Side-chain replacements in a minibinder directed at archaeal ribosomal protein uL30

The target was archaeal large ribosomal subunit protein uL30, or a domain of it: MAYAVIRIRGRVGVRRDIADTLKMLRLHKVNHCVIIPETETFKGMLQKVKDYVTWGEIDKDTLVKLILKRGRLPGNKKVNPEIIKELTGMDVEELAEKIINGEIKLKETPLKPVFRLHPPRKGFERGGIKKPFSVGGALGYRGEKINELLEKMM

The starting design was an 85-residue minibinder: DKMAEVLRLFKRYMSADEMEELEELAEELSDEEFEELLEVYREMAKEDEEDEDSDEAEYFVRNFFWVLKNRGRRGVRIFLRALRQ

Predicted starting complex, target first:
């Protein structure tokens, strides 16, 4: 299974160890999103940065949409189903499925491994970007609710 | 030699094992394709110099390697064409 991880808080006042972890995840800017495998190593990294990101399990349908709307080649060149098929030998649905099940890592494809998202339509949760999702805020683990947030940000 | 220059520049983004594989696979590419790779790489590296949060050269090199490995020379031609649109 795979996590989608979205950075939602900026770099001001970030401790060095947290900043280093965000850099290792390639989450350089607010509203950037990465797809990572659900491993114990990545879970540890997410706990380190939990006050700056939100994450959860991305489903296939959402990842397909994300690739088509926000997928980019180096130089921020847009993609379409035809170029994805030509470059990968797979249609978008097959590519998304293999990324989610761990057969292929997004960072080992012709796509840039980071998605640049828009701010969410109608904003984040009313608790704000400084409280965890469990108490009505935007931060941390949100499970399958990550898919609803991604829909508002693509 | 354009191939040698490409391999020297791309080395910093790749492991020793990946580099060995790249050296073998790259033999099928033409001098013209290596010239195109150099042109694109230099554009991406220049962008990275202008923005400290930019990793475009690394993404280009690693994505090129994947395409060459999985789709061969034809895939590389498609990839380079897509990057020039």
């Amino acid at each position: 299974m795979a996590y989608a991880v979205i950075r939602i808080r900026g770099r001001v006042g970030v401790r060095r160890d947290i900043a280093d972890t965000l850099k290792m995840l390639r989450l350089h800017k607010v509203n950037h999103c990465v797809i990572i495998p659900e491993t114990e190593t990545f879970k540890g990294m997410l706990q380190k940065v939990k006050d700056y990101v939100t994450w959860g399990e991305i489903d296939k349908d959402t990842l397909v949409k994300l690739i088509l709307k926000r997928g980019r080649l180096p130089g921020n060149k847009k993609v379409n189903p035809e170029i994805i098929k030509e470059l990968t030998g797979m249609d978008v649905e097959e590519l998304a499925e293999k990324i989610i099940n761990g057969e292929i890592k997004l960072k080992e494809t012709p796509l840039k491994p980071v998605f640049r998202l828009h701010p969410p339509r109608k904003g984040f949760e009313r608790g704000g970007i400084k409280k965890p999702f469990s108490v009505g805020g935007a931060l941390g683990y949100r499970g399958e609710k990550i898919n609803e947030l991604l829909e508002k940000m693509m | 030699d354009k191939m040698a220059e490409v391999l020297r520049l791309f080395k910093r983004y790749m492991s020793a094992d990946e580099m060995e594989e790249l050296e073998e696979l790259a033999e099928e590419l033409s001098d013209e394709e290596f010239e195109e790779l150099l042109e694109v790489y230099r554009e991406m590296a220049k962008e990275d110099e202008e923005d400290e949060d930019s990793d475009e050269a690394e993404y280009f090199v690693r994505n090129f390697f994947w395409v060459l490995k999985n789709r061969g020379r034809r895939g590389v031609r498609i990839f380079l064409r897509a990057l020039r649109q």

The site on the target comprised loop residues L73 to K77 and T109 to V114, helical residues including I83, E86, L87, T88 and E108, and a basic patch of R11, R26, H28 and K29. The binder met it mainly with helices 4 and 5 and the acidic loop preceding helix 4. All structures and changes in binding were computed, and none was confirmed by measurement.

In the first step, Y59T/R81L was predicted to impair engagement with the target. In binder helix 4, Y59 had rested against target K112 and P113, whereas the shorter threonine reached only K112. In helix 5, leucine could not keep the salt bridge from R81 to target E86. Binder E58 also lost its pairing with target R26. The starting design remained the current lead.

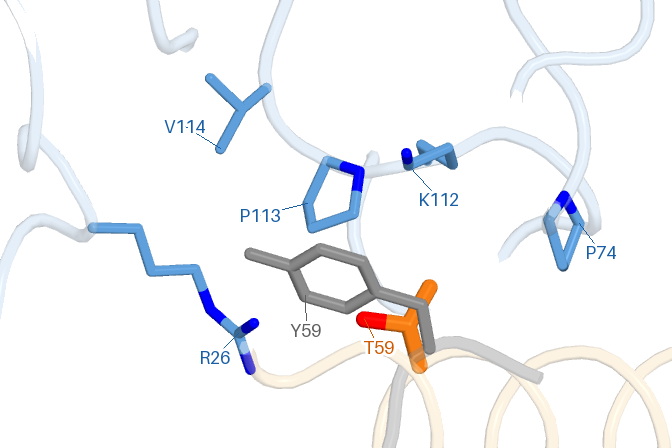
Y59T near target K112 and P113, with the old side chain in gray, the new one in orange and target residues in blue. Throughout, dashed lines are the polar contacts of just the one model drawn; some don't hold up in repeat predictions, and the text doesn't count them.

Under N63S, the modelled interaction was favoured, and this variant became the current lead. Like asparagine, serine in helix 4 sat against target P74 and P110 and hydrogen bonded to the P110 backbone, although the bond to target L111 disappeared. Since no contact was gained, a smaller polar residue may simply have fitted better between the prolines.

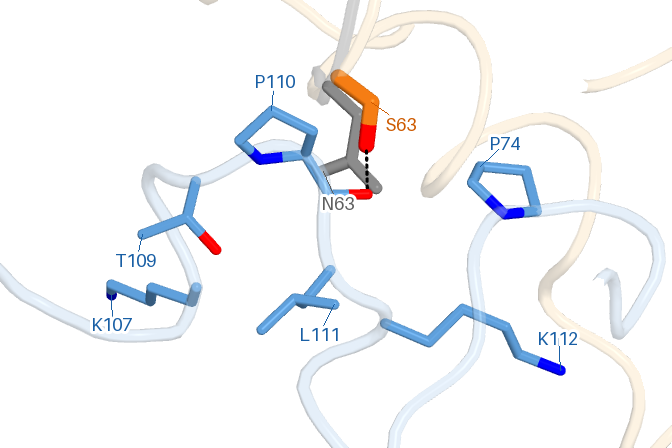
N63S among target P74, P110 and L111.

Y59F/G75Q/A82D was predicted to fall far below the current lead. F59 kept the ring contacts with target K112 and P113, and binder Q75 only grazed the target. In helix 5, A82 had lain against target I83, whereas aspartate brought a negative charge close to target E86. Repulsion was a plausible cause, though it was not tested alone.

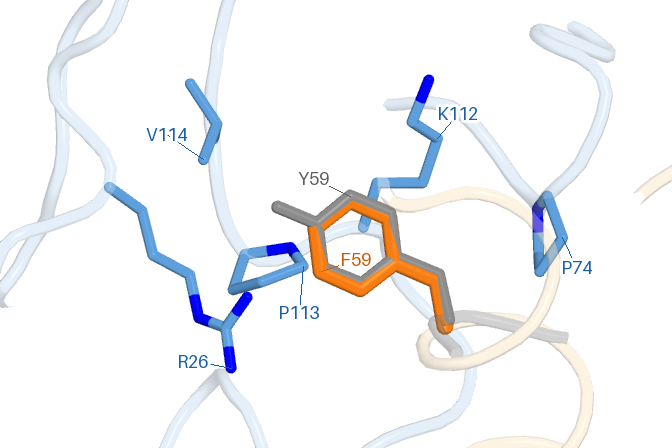
Y59F beside target R26, K112 and P113.

With E56K/W66N/I78N, engagement was expected to be severely impaired. E56, in helix 4, had formed a salt bridge with target K112 and a hydrogen bond to the target G75 backbone; lysine, sharing the charge of K112, made neither. N66 bonded to the target backbone from K107 to T109 but gave up tryptophan's packing against T88, T109 and P110. N78 largely withdrew from target E86 and L87. The new hydrogen bonds apparently could not offset these losses.

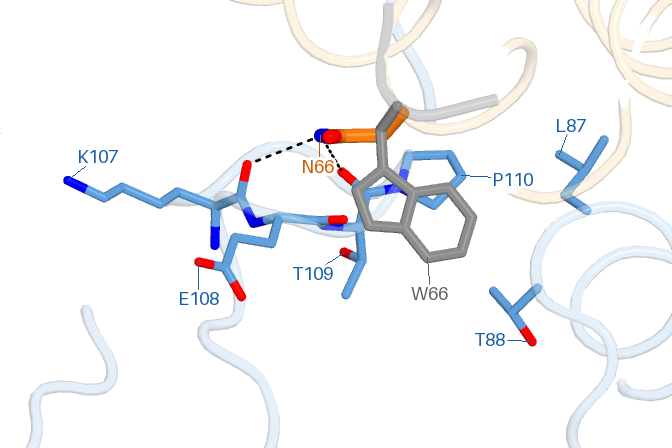
W66N facing target T88 and K107 to P110.

The W66Y/A82I variant was favoured in the predictions and became the current lead. Tyrosine covered the same target residues as tryptophan, T88 and E108 to P110, without the hydrogen bond to the E108 backbone. Isoleucine kept the contact with target I83 and extended to K77, whose long aliphatic stem can accommodate a hydrophobic neighbour. Elsewhere, binder Y59 gained a hydrogen bond to target R26, and binder V67 reached target L87. Neither replacement could be credited separately.

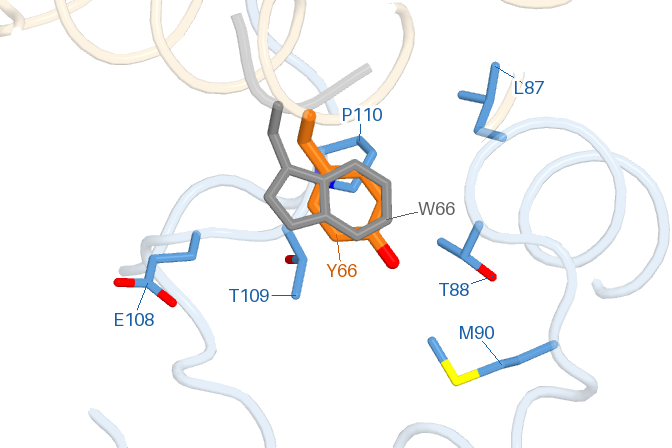
W66Y against target T88, E108, T109 and P110.

E52P/D55G/E56D was computed to bind less well than the current lead. Binder loop position 52 made no lasting contact as either residue. Glycine removed the salt bridge from D55 to target R26, while the shorter D56 kept its pairing with target K112 but lost the target G75 backbone. Glycine may also have loosened the beginning of helix 4.

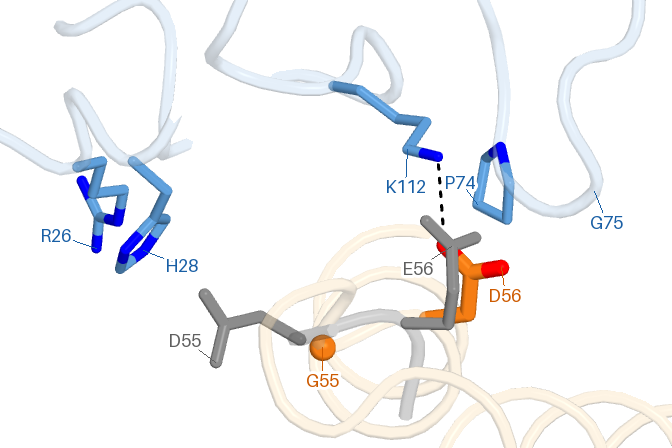
E56D and D55G near target R26, G75 and K112.

With L9N/K11R, engagement was predicted to be preserved, and the current lead was retained. Both positions lay in binder helix 1 and had no persistent contact with the target before or after, consistent with the small effect.

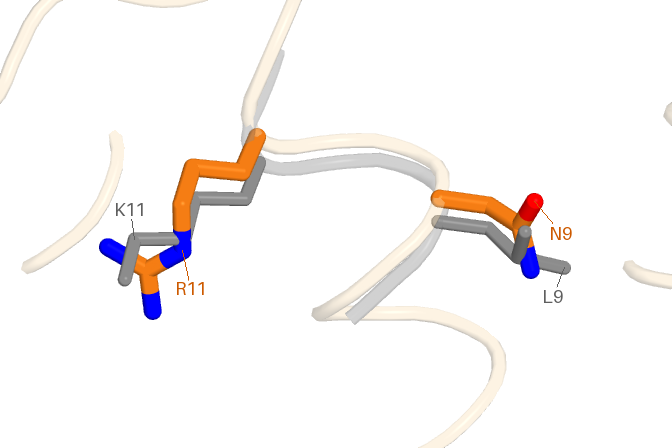
L9N and K11R, with no target residue close enough to be drawn.

Under S63L, the modelled interaction was strongly disfavoured. Leucine still touched target P74 and P110 but lacked serine's hydrogen bond to the P110 backbone, and binder V67 lost contact with target L87 and P110. This suggested that a bulky nonpolar residue here both forfeited a polar anchor and displaced the next turn of the helix.

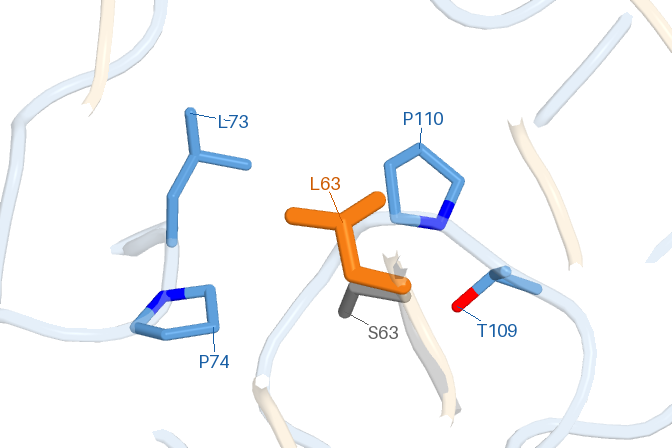
S63L beside target P74 and P110.

The predictions placed D55P/E56D/R62K below the current lead. Proline gave up the salt bridge to target R26, and K62 lost arginine's glancing contact with target K107 and E108. This time D56 kept its bonds to both target G75 and K112, so the shorter acid did not necessarily break either. Binder V67 left target P110, perhaps because helix 4 had shifted.

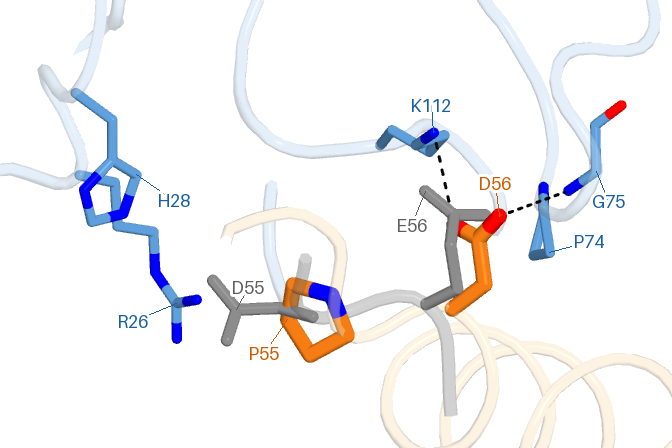
E56D and D55P near target R26, G75 and K112.

Taking on D53N/F79L/L83A was expected to impair engagement greatly. In the binder loop, neutral N53 stayed against target H28 but lost the salt bridge to target R11. In helix 5, L79 kept target P74 but no longer reached L87, and A83 lost leucine's slight contact with target L73. Charge pairing and hydrophobic coverage diminished together, so their shares could not be separated.

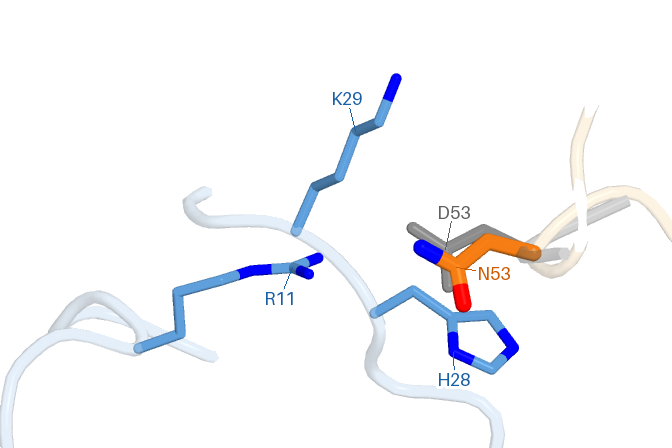
D53N near target R11, H28 and K29.

Under D55H, the predicted interaction was essentially unaffected, and the current lead stood. Histidine lost the salt bridge to target R26 and only brushed H28. That bridge therefore appeared dispensable, possibly because binder E58 also paired with R26, and its loss alone was unlikely to explain the earlier results with glycine and proline.

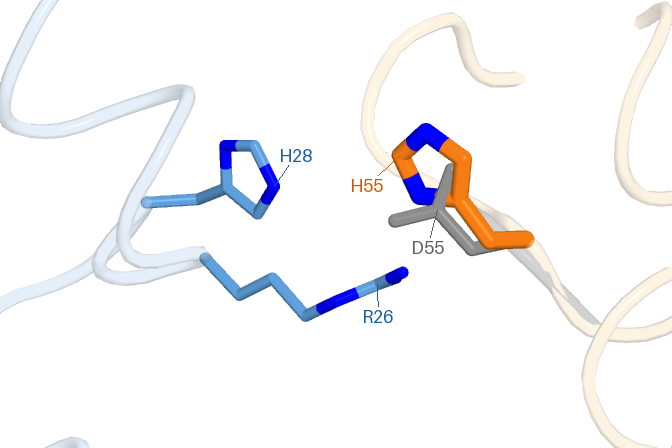
D55H beside target R26 and H28.

Y59F/S63F was computed to lie far below the current lead. F59 kept its packing but had no hydroxyl to bond with target R26. F63 touched more of the target than serine had, spanning P74 and T109 to K112, yet the hydrogen bond to P110 vanished and binder V67 again left that proline. As with leucine, bulk at position 63 seemed poorly accommodated.

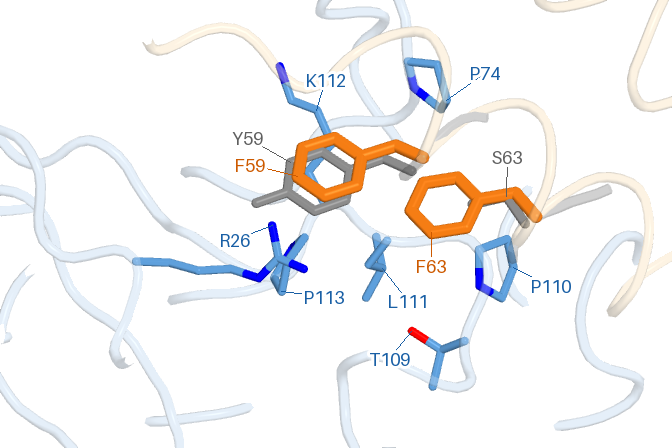
S63F and Y59F near target R26, P74 and P110 to P113.

With D55E/Y66W/I78P, engagement was predicted to be impaired. E55 kept target R26 and added a hydrogen bond to H28, while W66 regained the target E108 backbone and reached M90. P78 still touched target E86. However, binder S63 lost target P74, and binder V67 lost target L87 and P110. The larger ring, or a proline distorting helix 5, may have disturbed this central packing.

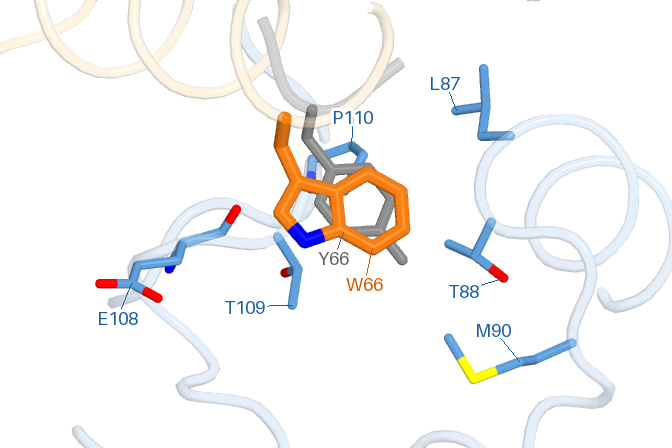
Y66W against target T88, M90 and E108 to P110.

Under E47M, the modelled interaction was about the same, and the replacement was not kept. In binder helix 3, glutamate had made no lasting contact and methionine merely skimmed target N76, suggesting a peripheral position.

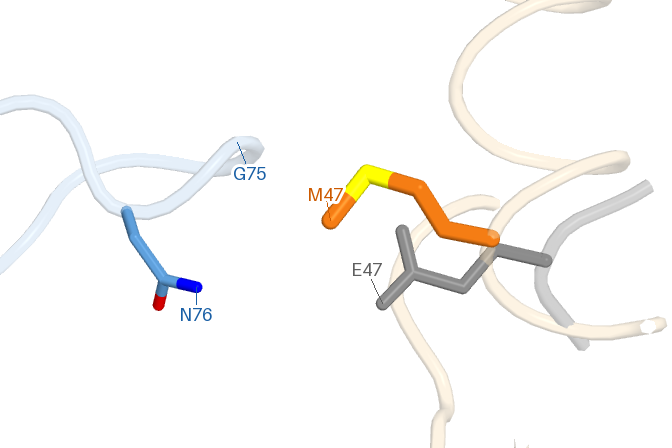
E47M near target G75 and N76.

M14L was likewise predicted to be level with the current lead, which was retained. This conservative exchange lay in a binder loop where neither side chain engaged the target.

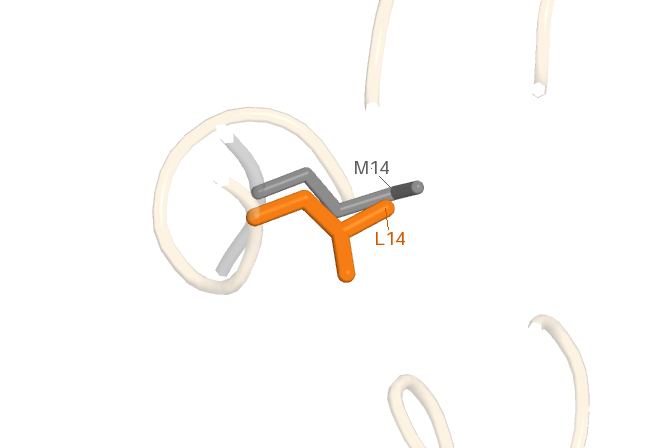
M14L, with no target residue close enough to be drawn.

With E18Q/L37T/L83M, engagement was expected to be enhanced, and this variant became the current lead. Positions 18 and 37, in binder helices 2 and 3, remained out of contact. Where leucine had only grazed target L73, P74 and K77, the longer, flexible methionine settled against them, and binder Y59 also reached P74. Better filling of this surface was the likeliest explanation, although L83M was not tested alone.

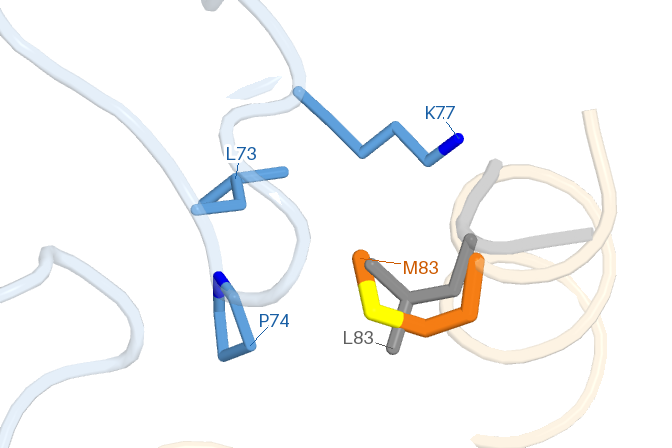
L83M against target L73, P74 and K77.

Under E58V/Y66F/R71Y, the predicted interaction was strongly disfavoured. Valine abolished the salt bridge to target R26, and F66 lost contact with target E108. In helix 4, R71 had bonded to the target E86 backbone and lain against L87 and G89; tyrosine instead bonded to the backbone of T88 and G89. Binder S63 lost target P74 and binder V67 lost target L87 and P110, suggesting a disturbance that spread along the helix.

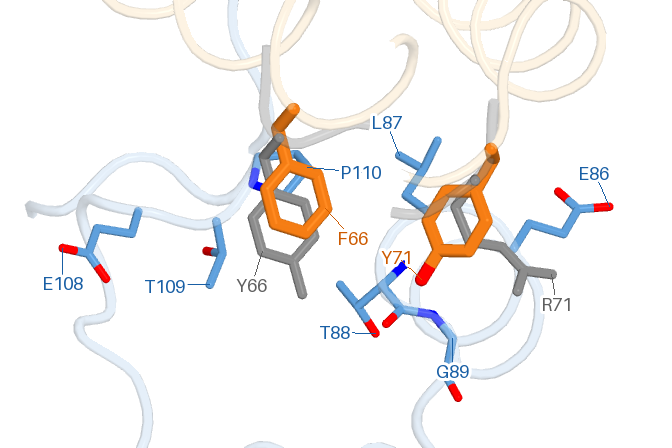
Y66F and R71Y near target E86 to G89 and E108 to P110.

The best design overall carried E18Q/L37T/N63S/W66Y/A82I/L83M and was predicted, with a confidently modelled interface, to bind far better than the starting design: DKMAEVLRLFKRYMSADQMEELEELAEELSDEEFEETLEVYREMAKEDEEDEDSDEAEYFVRSFFYVLKNRGRRGVRIFLRIMRQ

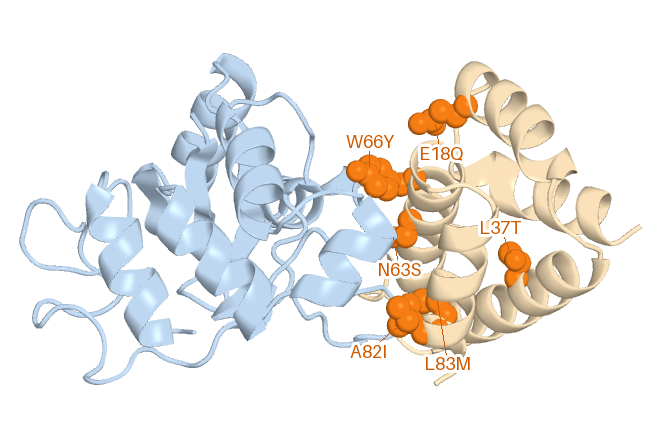
The final complex, with the target in pale blue, the binder in pale orange and side chains differing from the start as orange spheres.

Overall, the predictions favoured close packing around target P74, P110 and L87, bordered by complementary charges. The clearest preference was for a small hydrogen-bonding residue at binder position 63, where serine outperformed asparagine and leucine. Around it, the preferred design had tyrosines at 59 and 66, F60 and F79 against target P74, V67 against L87 and P110, and hydrophobic I82 and M83 along target L73, K77 and I83. Acids at binder positions 53, 56 and 58 met target R11, K112 and R26, and R71 bonded to the target E86 backbone, although these were altered only in combination. Position 55 tolerated histidine, and the replacements at 9, 11, 14 and 47 mattered little. The predictions argued against bulk at 63 and, less directly, against like charges at 56 and 82, smaller side chains at 59, 79 and 83, and glycine or proline in the contacting helices.